# Reading a minibinder's interface with a Pcc1-like subunit

The binder covers a mostly helical surface of its target, the KEOPS complex Pcc1-like subunit from Pyrodictiaceae. One helical stretch is rich in alanine, leucine and valine. The other mixes nonpolar residues with polar and charged ones and leads into a loop.

Target sequence: MSGCIRLRGLSEKLAKALARSLETEARNPPDPGRGRVVVRAGPSVLEICLEARDLSSARTLVNAYLSLAAAALEAVEAVGG

Starting design, a 79-residue helical minibinder: SIRVRRYVRFARKLIPKLERKVKKFAAKDPKKNKKKAKRYRKLIKKQKRKIKKAAKEGDEFELKLIIAVLFVAIALLDD

Predicted starting complex, target first:
Amino acid sequence: MSGCIRLRGLSEKLAKALARSLETEARNPPDPGRGRVVVRAGPSVLEICLEARDLSSARTLVNAYLSLAAAALEAVEAVGG
Amino acid sequence: SIRVRRYVRFARKLIPKLERKVKKFAAKDPKKNKKKAKRYRKLIKKQKRKIKKAAKEGDEFELKLIIAVLFVAIALLDD
């Protein structure tokens, strides 16, 4: 099960900051058997690509990474961008 | 658990790092950066409270969220 999630409309600085934050989780996953996640920062885009063992694992990884990204984006909003 | 303890330790290490970066940010242009520096200080205070609560409850996922927030804040102040 594989696919990518793209978050658009981010400044380059923000995309890089988010990628650095998410890469920490991607390099040290709590359950490596669920699959792999690669995080990339591009111009105005953050890309989260995953390769999961099965649909259940894919859902868990998507939820985890989107939750991490949402928490980080909330923090950016709180400090004015 | 061992993972919770590691995350608490890591989050607590990031706090003084972020505090130092906010100080430098504020000092670069005290007039211009005053409002944003205050917002960062409020953010830090909030994360300190969250770390304490998450550590007490053993909430590993909340600690990961806190760490993600601290990493992004630090990176935004890096050049």

However reasonable they look, all structures and binding effects here are computed, not measured. Each mutant is made from the current lead and compared with it, beginning with the starting design.

## The middle of binder helix 3

Q: Binder L65 lies against target S67, L68 and A71. What does the much larger side chain of L65W do?

A: The mutation is predicted to be neutral, and the starting design remains the current lead. W65 still touches target L68 and A71 and forms a hydrogen bond with S67, while binder F61 loses target A64 and S67. The gain and the loss may offset each other.

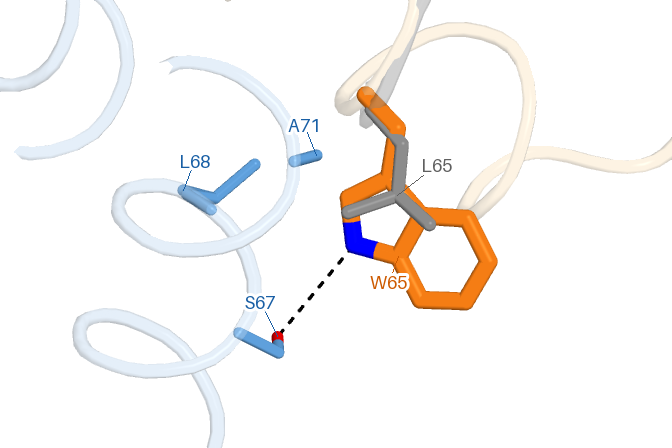
L65W beside target S67, L68 and A71, with the old side chain in gray, the new one in orange and target residues in blue. In every panel, a dashed line is a polar contact in that particular model; a bond that most other predictions lack is treated as absent in the text.

Q: Binder V72 nestles among target A17, L18 and A72. How does V72I, which adds a single carbon, fare?

A: It ranks far worse, so valine stays. The mutant cannot be placed reliably on the target, leaving no new contacts to interpret. Since valine reaches both helical stretches, it may fill a space too snug for anything larger.

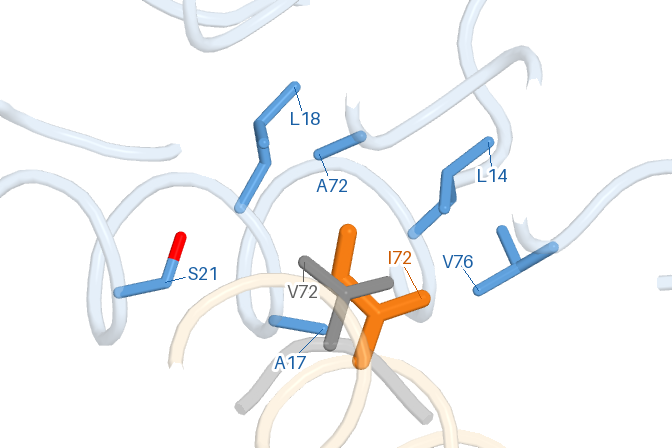
V72I with target L14, A17, L18, S21, A72 and V76.

Q: Back at binder L65, next to target S67, L68 and A71, what comes of the aromatic ring in L65F?

A: This mutant is predicted to bind more weakly and is set aside. F65 meets the same target residues, binder D78 gains a backbone hydrogen bond to target K13, and binder F61 loses target A64 and S67. Tryptophan causes that same loss without a penalty, so the loss alone cannot explain the result.

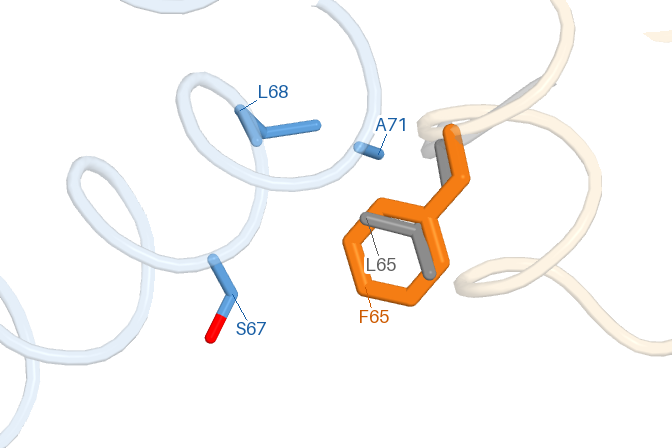
L65F with target S67, L68 and A71.

Q: Binder F71 rests on target S21. What happens when F71V trades its ring for a short, branched side chain?

A: The mutant ranks far better and becomes the current lead. V71 touches target R20 as well as S21. Elsewhere, binder F10 reaches target T24, binder A68 meets target L68, and binder V72 adds target V76. These scattered gains suggest that removing the bulky ring lets the helices settle closer together.

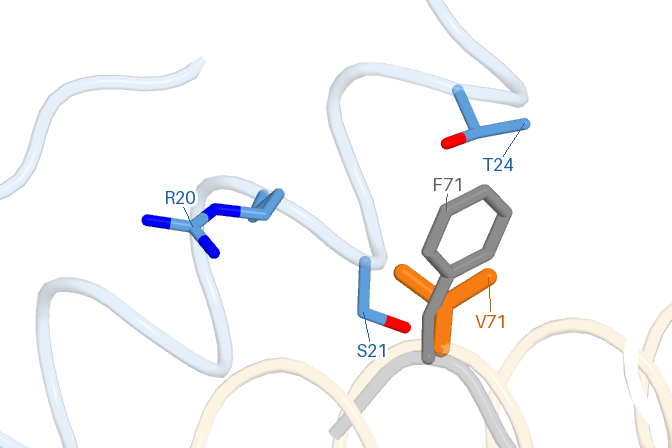
F71V with target R20, S21 and T24.

## Around target E25, P30 and the neighboring helix

Q: Binder K64 lies along target E25 and forms a salt bridge with it. Does K64R, which keeps the positive charge, make a difference?

A: Yes, it is predicted to bind more tightly, and the current lead now carries K64R alongside F71V. R64 keeps the salt bridge and reaches target P30, while binder V71 picks up target T24. Arginine's longer reach and flat guanidinium group probably let it serve the glutamate and the proline at once.

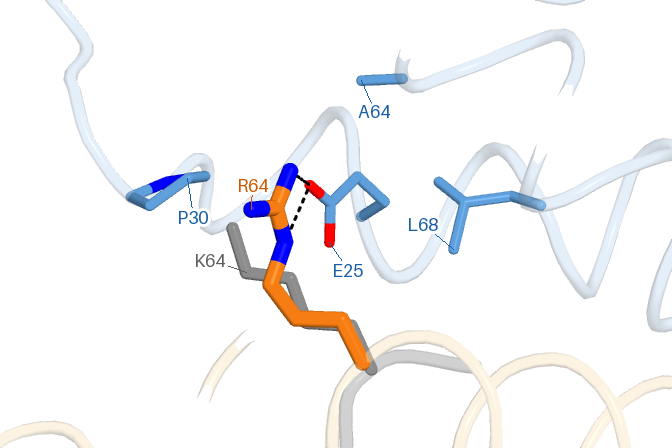
K64R with target E25, P30, A64 and L68.

Q: Binder V69 covers target A71 and A75. How does this nonpolar spot respond to V69R?

A: The ranking hardly moves, and valine is retained. R69 still covers both alanines and adds a salt bridge to target E74, though binder V71 loses target T24. Arginine's hydrocarbon stem may stand in for valine, and the new charge pair may barely repay the cost of shedding water.

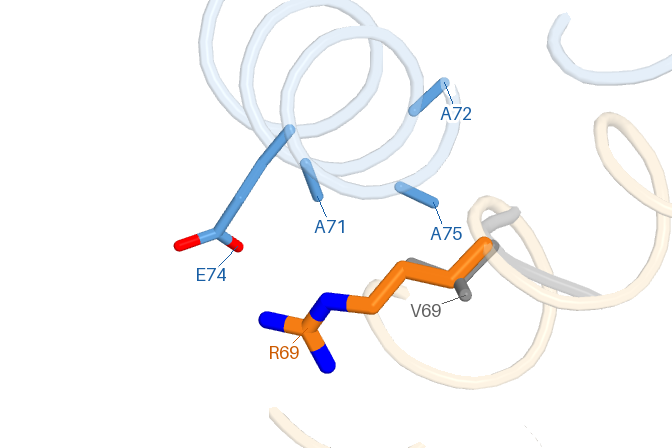
V69R with target A71, A72, E74 and A75.

Q: Binder R64 pairs with target E25 and touches P30. What follows from R64M, which leaves a long but uncharged side chain?

A: The mutation is predicted to be deleterious, so arginine stays. M64 touches target E25 but makes neither the salt bridge nor the P30 contact. Binder R3 loses its hydrogen bond to the P30 backbone and binder V71 leaves target T24, although binder Y7 gains a hydrogen bond to E25. Taken with the lysine result, this suggests that both charge and reach matter.

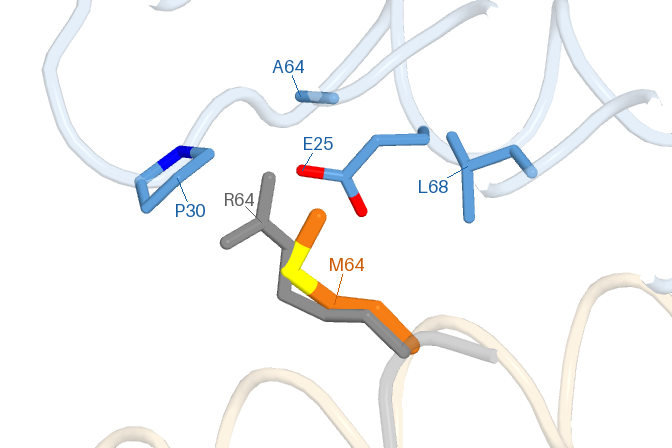
R64M with target E25, P30, A64 and L68.

Q: Binder L65 offers a hydrophobic surface to target S67, L68 and A71. What if L65E puts a negative charge there?

A: Predicted binding is essentially unchanged, and the current lead keeps leucine. E65 holds on to target L68 and A71 but not S67, and binder F61 gains target L68. The site may be open enough to leave the charge in water, though no simple rule of size or polarity separates glutamate and tryptophan from phenylalanine.

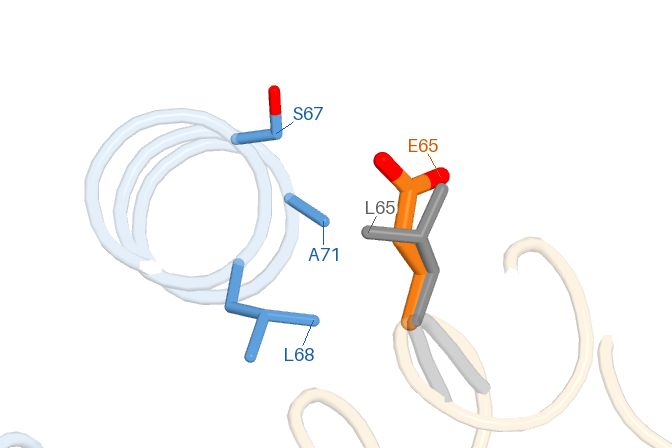
L65E with target S67, L68 and A71.

Q: On binder helix 1, R3 leans on target P30 and forms a hydrogen bond with its backbone. Where does R3I rank?

A: It ranks level with the current lead and is not adopted. I3 has no lasting contact with the target, but binder Y7 forms a hydrogen bond to the backbone of target N28. One attachment to the loop may be replacing another.

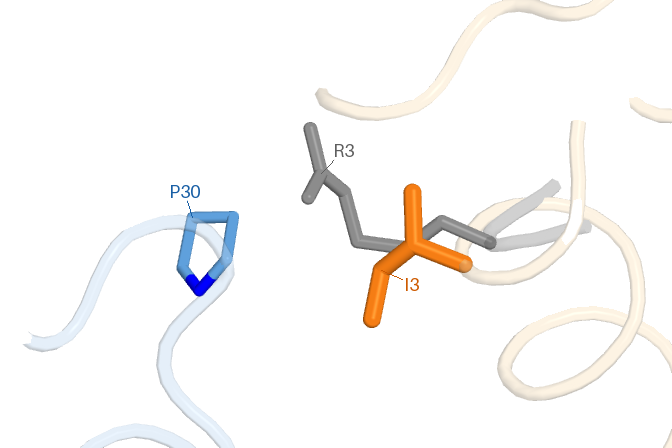
R3I with target P30.

Q: Binder F61, on helix 3, sits against target A64 and S67. What is the effect of the slimmer, more flexible F61M?

A: The prediction is neutral, and phenylalanine remains. M61 only grazes those residues, which suggests that this patch contributes little.

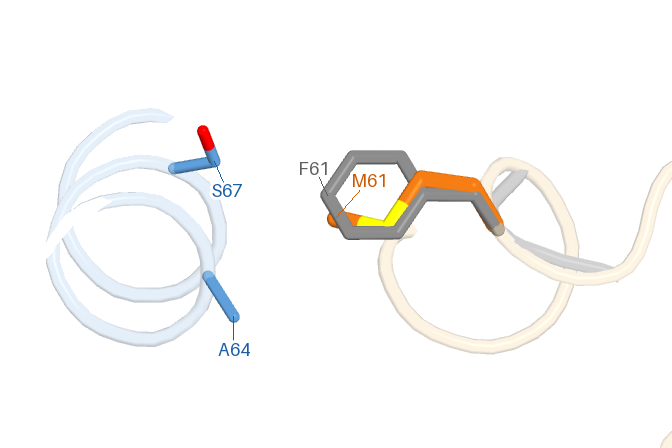
F61M with target A64 and S67.

## The target's C-terminal end and the patch around A17

Q: Binder L76 contacts target A17 and V76 and has a backbone hydrogen bond to K13. What does L76Y bring?

A: No real change in rank follows, so the mutation is left behind. Y76 spreads across target K13, L14, A17, V76 and G81, with a hydrogen bond to the G81 backbone in place of the one to K13. Binder K36 loses target V79. Contacts with a chain end, which is often mobile, may be worth little.

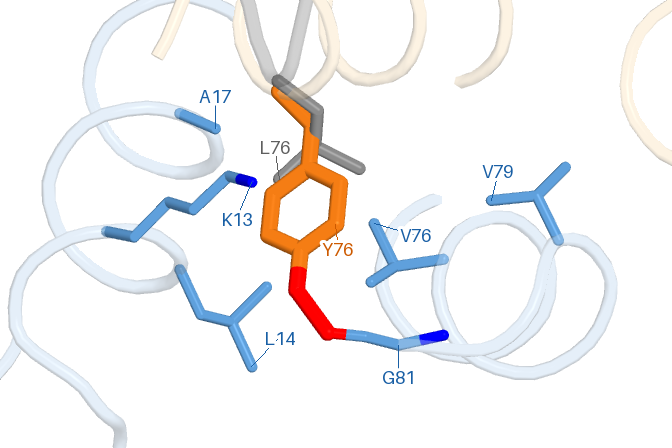
L76Y with target K13, L14, A17, V76, V79 and G81.

Q: On binder helix 2, K36 lies against target V79. How does the shorter, uncharged K36N compare?

A: The two designs rank much alike, and lysine is kept. N36 makes only glancing contact with target V79 and G80, so the lysine's contribution seems dispensable.

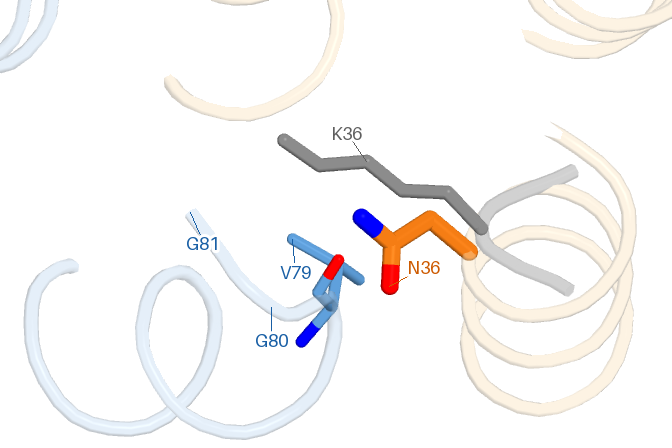
K36N with target V79, G80 and G81.

Q: A turn further along, binder Y40 also meets target V79. What happens with Y40I?

A: The mutant is predicted to bind far more weakly, and tyrosine stays. I40 touches target A78 and V79, but its neighbors rearrange. Binder R39 and L43 stop packing against V79, L43 gains target E74, and binder F61 loses target A64. Binder K36 and R39 form hydrogen bonds to the backbones of target V79 and A78, respectively. The tyrosine ring may set how helix 2 sits on the target, a role these new bonds apparently cannot replace.

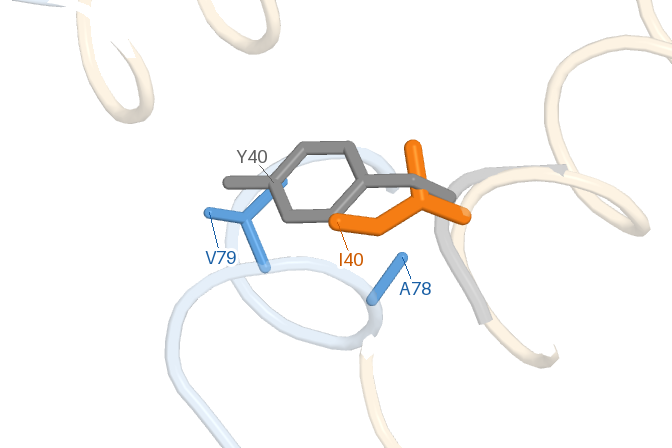
Y40I with target A78 and V79.

Q: On helix 3, binder A75 faces target A17 and R20. What does A75R do so near another arginine?

A: It is predicted to be neutral and is not carried forward. R75 keeps both partners, binder L76 gains target L14, and binder V71 loses target T24. The long side chain can probably turn its charge toward solvent.

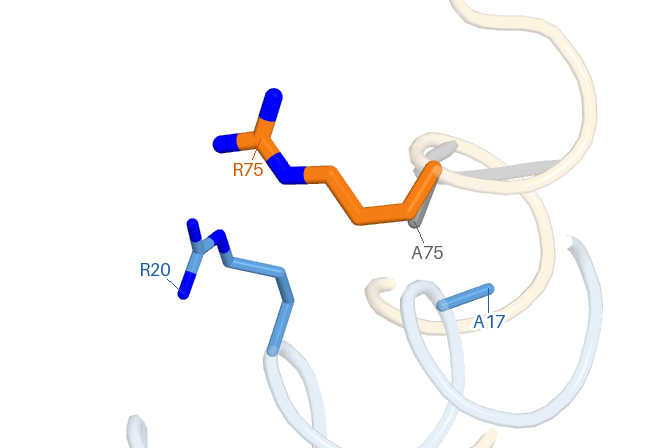
A75R with target A17 and R20.

Q: Binder L43, on helix 2, spans target A75 and V79. Does shortening it with L43V matter?

A: The mutant ranks on a par with the current lead, which stays as it is. V43 merely brushes target A78 and V79. Close packing here appears optional, so the loss of L43's contact with V79 is unlikely to explain the Y40I result by itself.

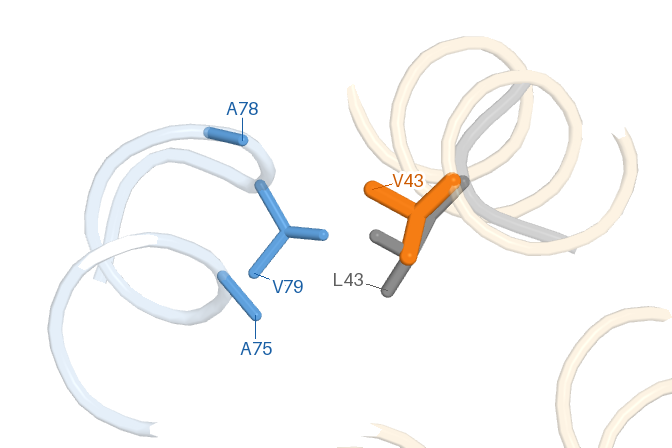
L43V with target A75, A78 and V79.

Q: Binder A75 presents just a methyl group to target A17 and R20. How does the ring of A75F fare?

A: Predicted binding holds steady, and alanine is retained. As with arginine, both contacts persist, binder L76 gains target L14, and binder V71 loses target T24. Such similar responses to unlike side chains suggest a position with room to spare and little to gain from filling it.

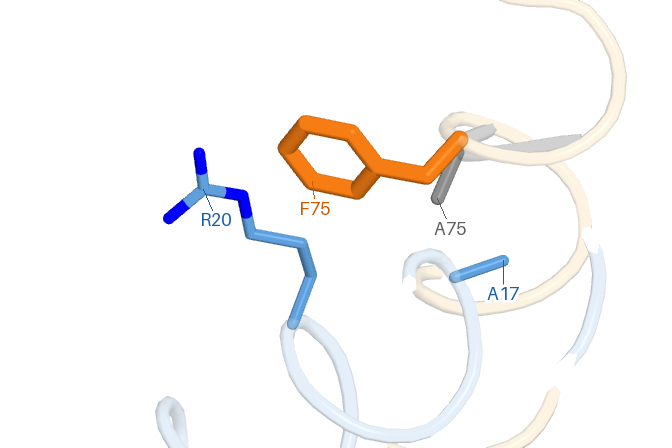
A75F with target A17 and R20.

## The interface as a whole

The best design of the series carries F71V and K64R. It ranks far better than the starting design, and its interface is predicted with confidence.

Final sequence: SIRVRRYVRFARKLIPKLERKVKKFAAKDPKKNKKKAKRYRKLIKKQKRKIKKAAKEGDEFELRLIIAVLVVAIALLDD

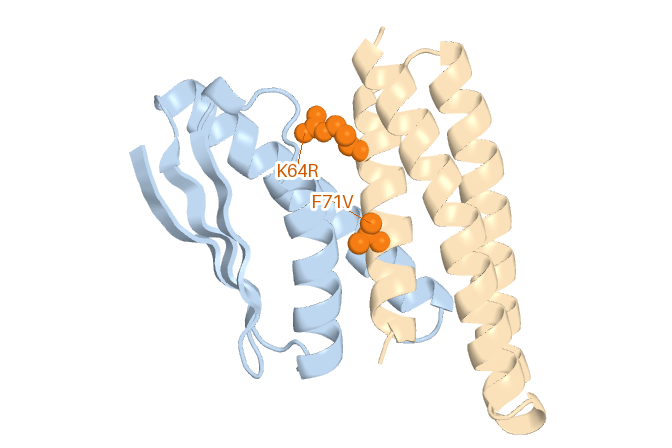
The final complex, with the target in pale blue, the binder in pale orange and the side chains changed by K64R and F71V as orange spheres.

The predictions favor a binder that lays helix 3 closely along the target, with compact side chains at the center. Valine is strongly preferred to phenylalanine at binder position 71, facing target R20, S21 and T24. It is also strongly preferred to isoleucine at position 72, among target A17, L18, S21, A72 and V76. To either side, the favored choices are arginine at binder position 64, joining target E25 and P30, and tyrosine at position 40, against target V79.

Binder positions 3, 36, 43, 61, 69, 75 and 76 tolerate the replacements tried, and an added salt bridge or broader contact there brings no predicted advantage. Position 65 accepts leucine, tryptophan or glutamate, but does less well with phenylalanine. Above all, the predictions argue against extra bulk at 71 and 72, an uncharged methionine at 64, and trading the tyrosine at 40 for isoleucine.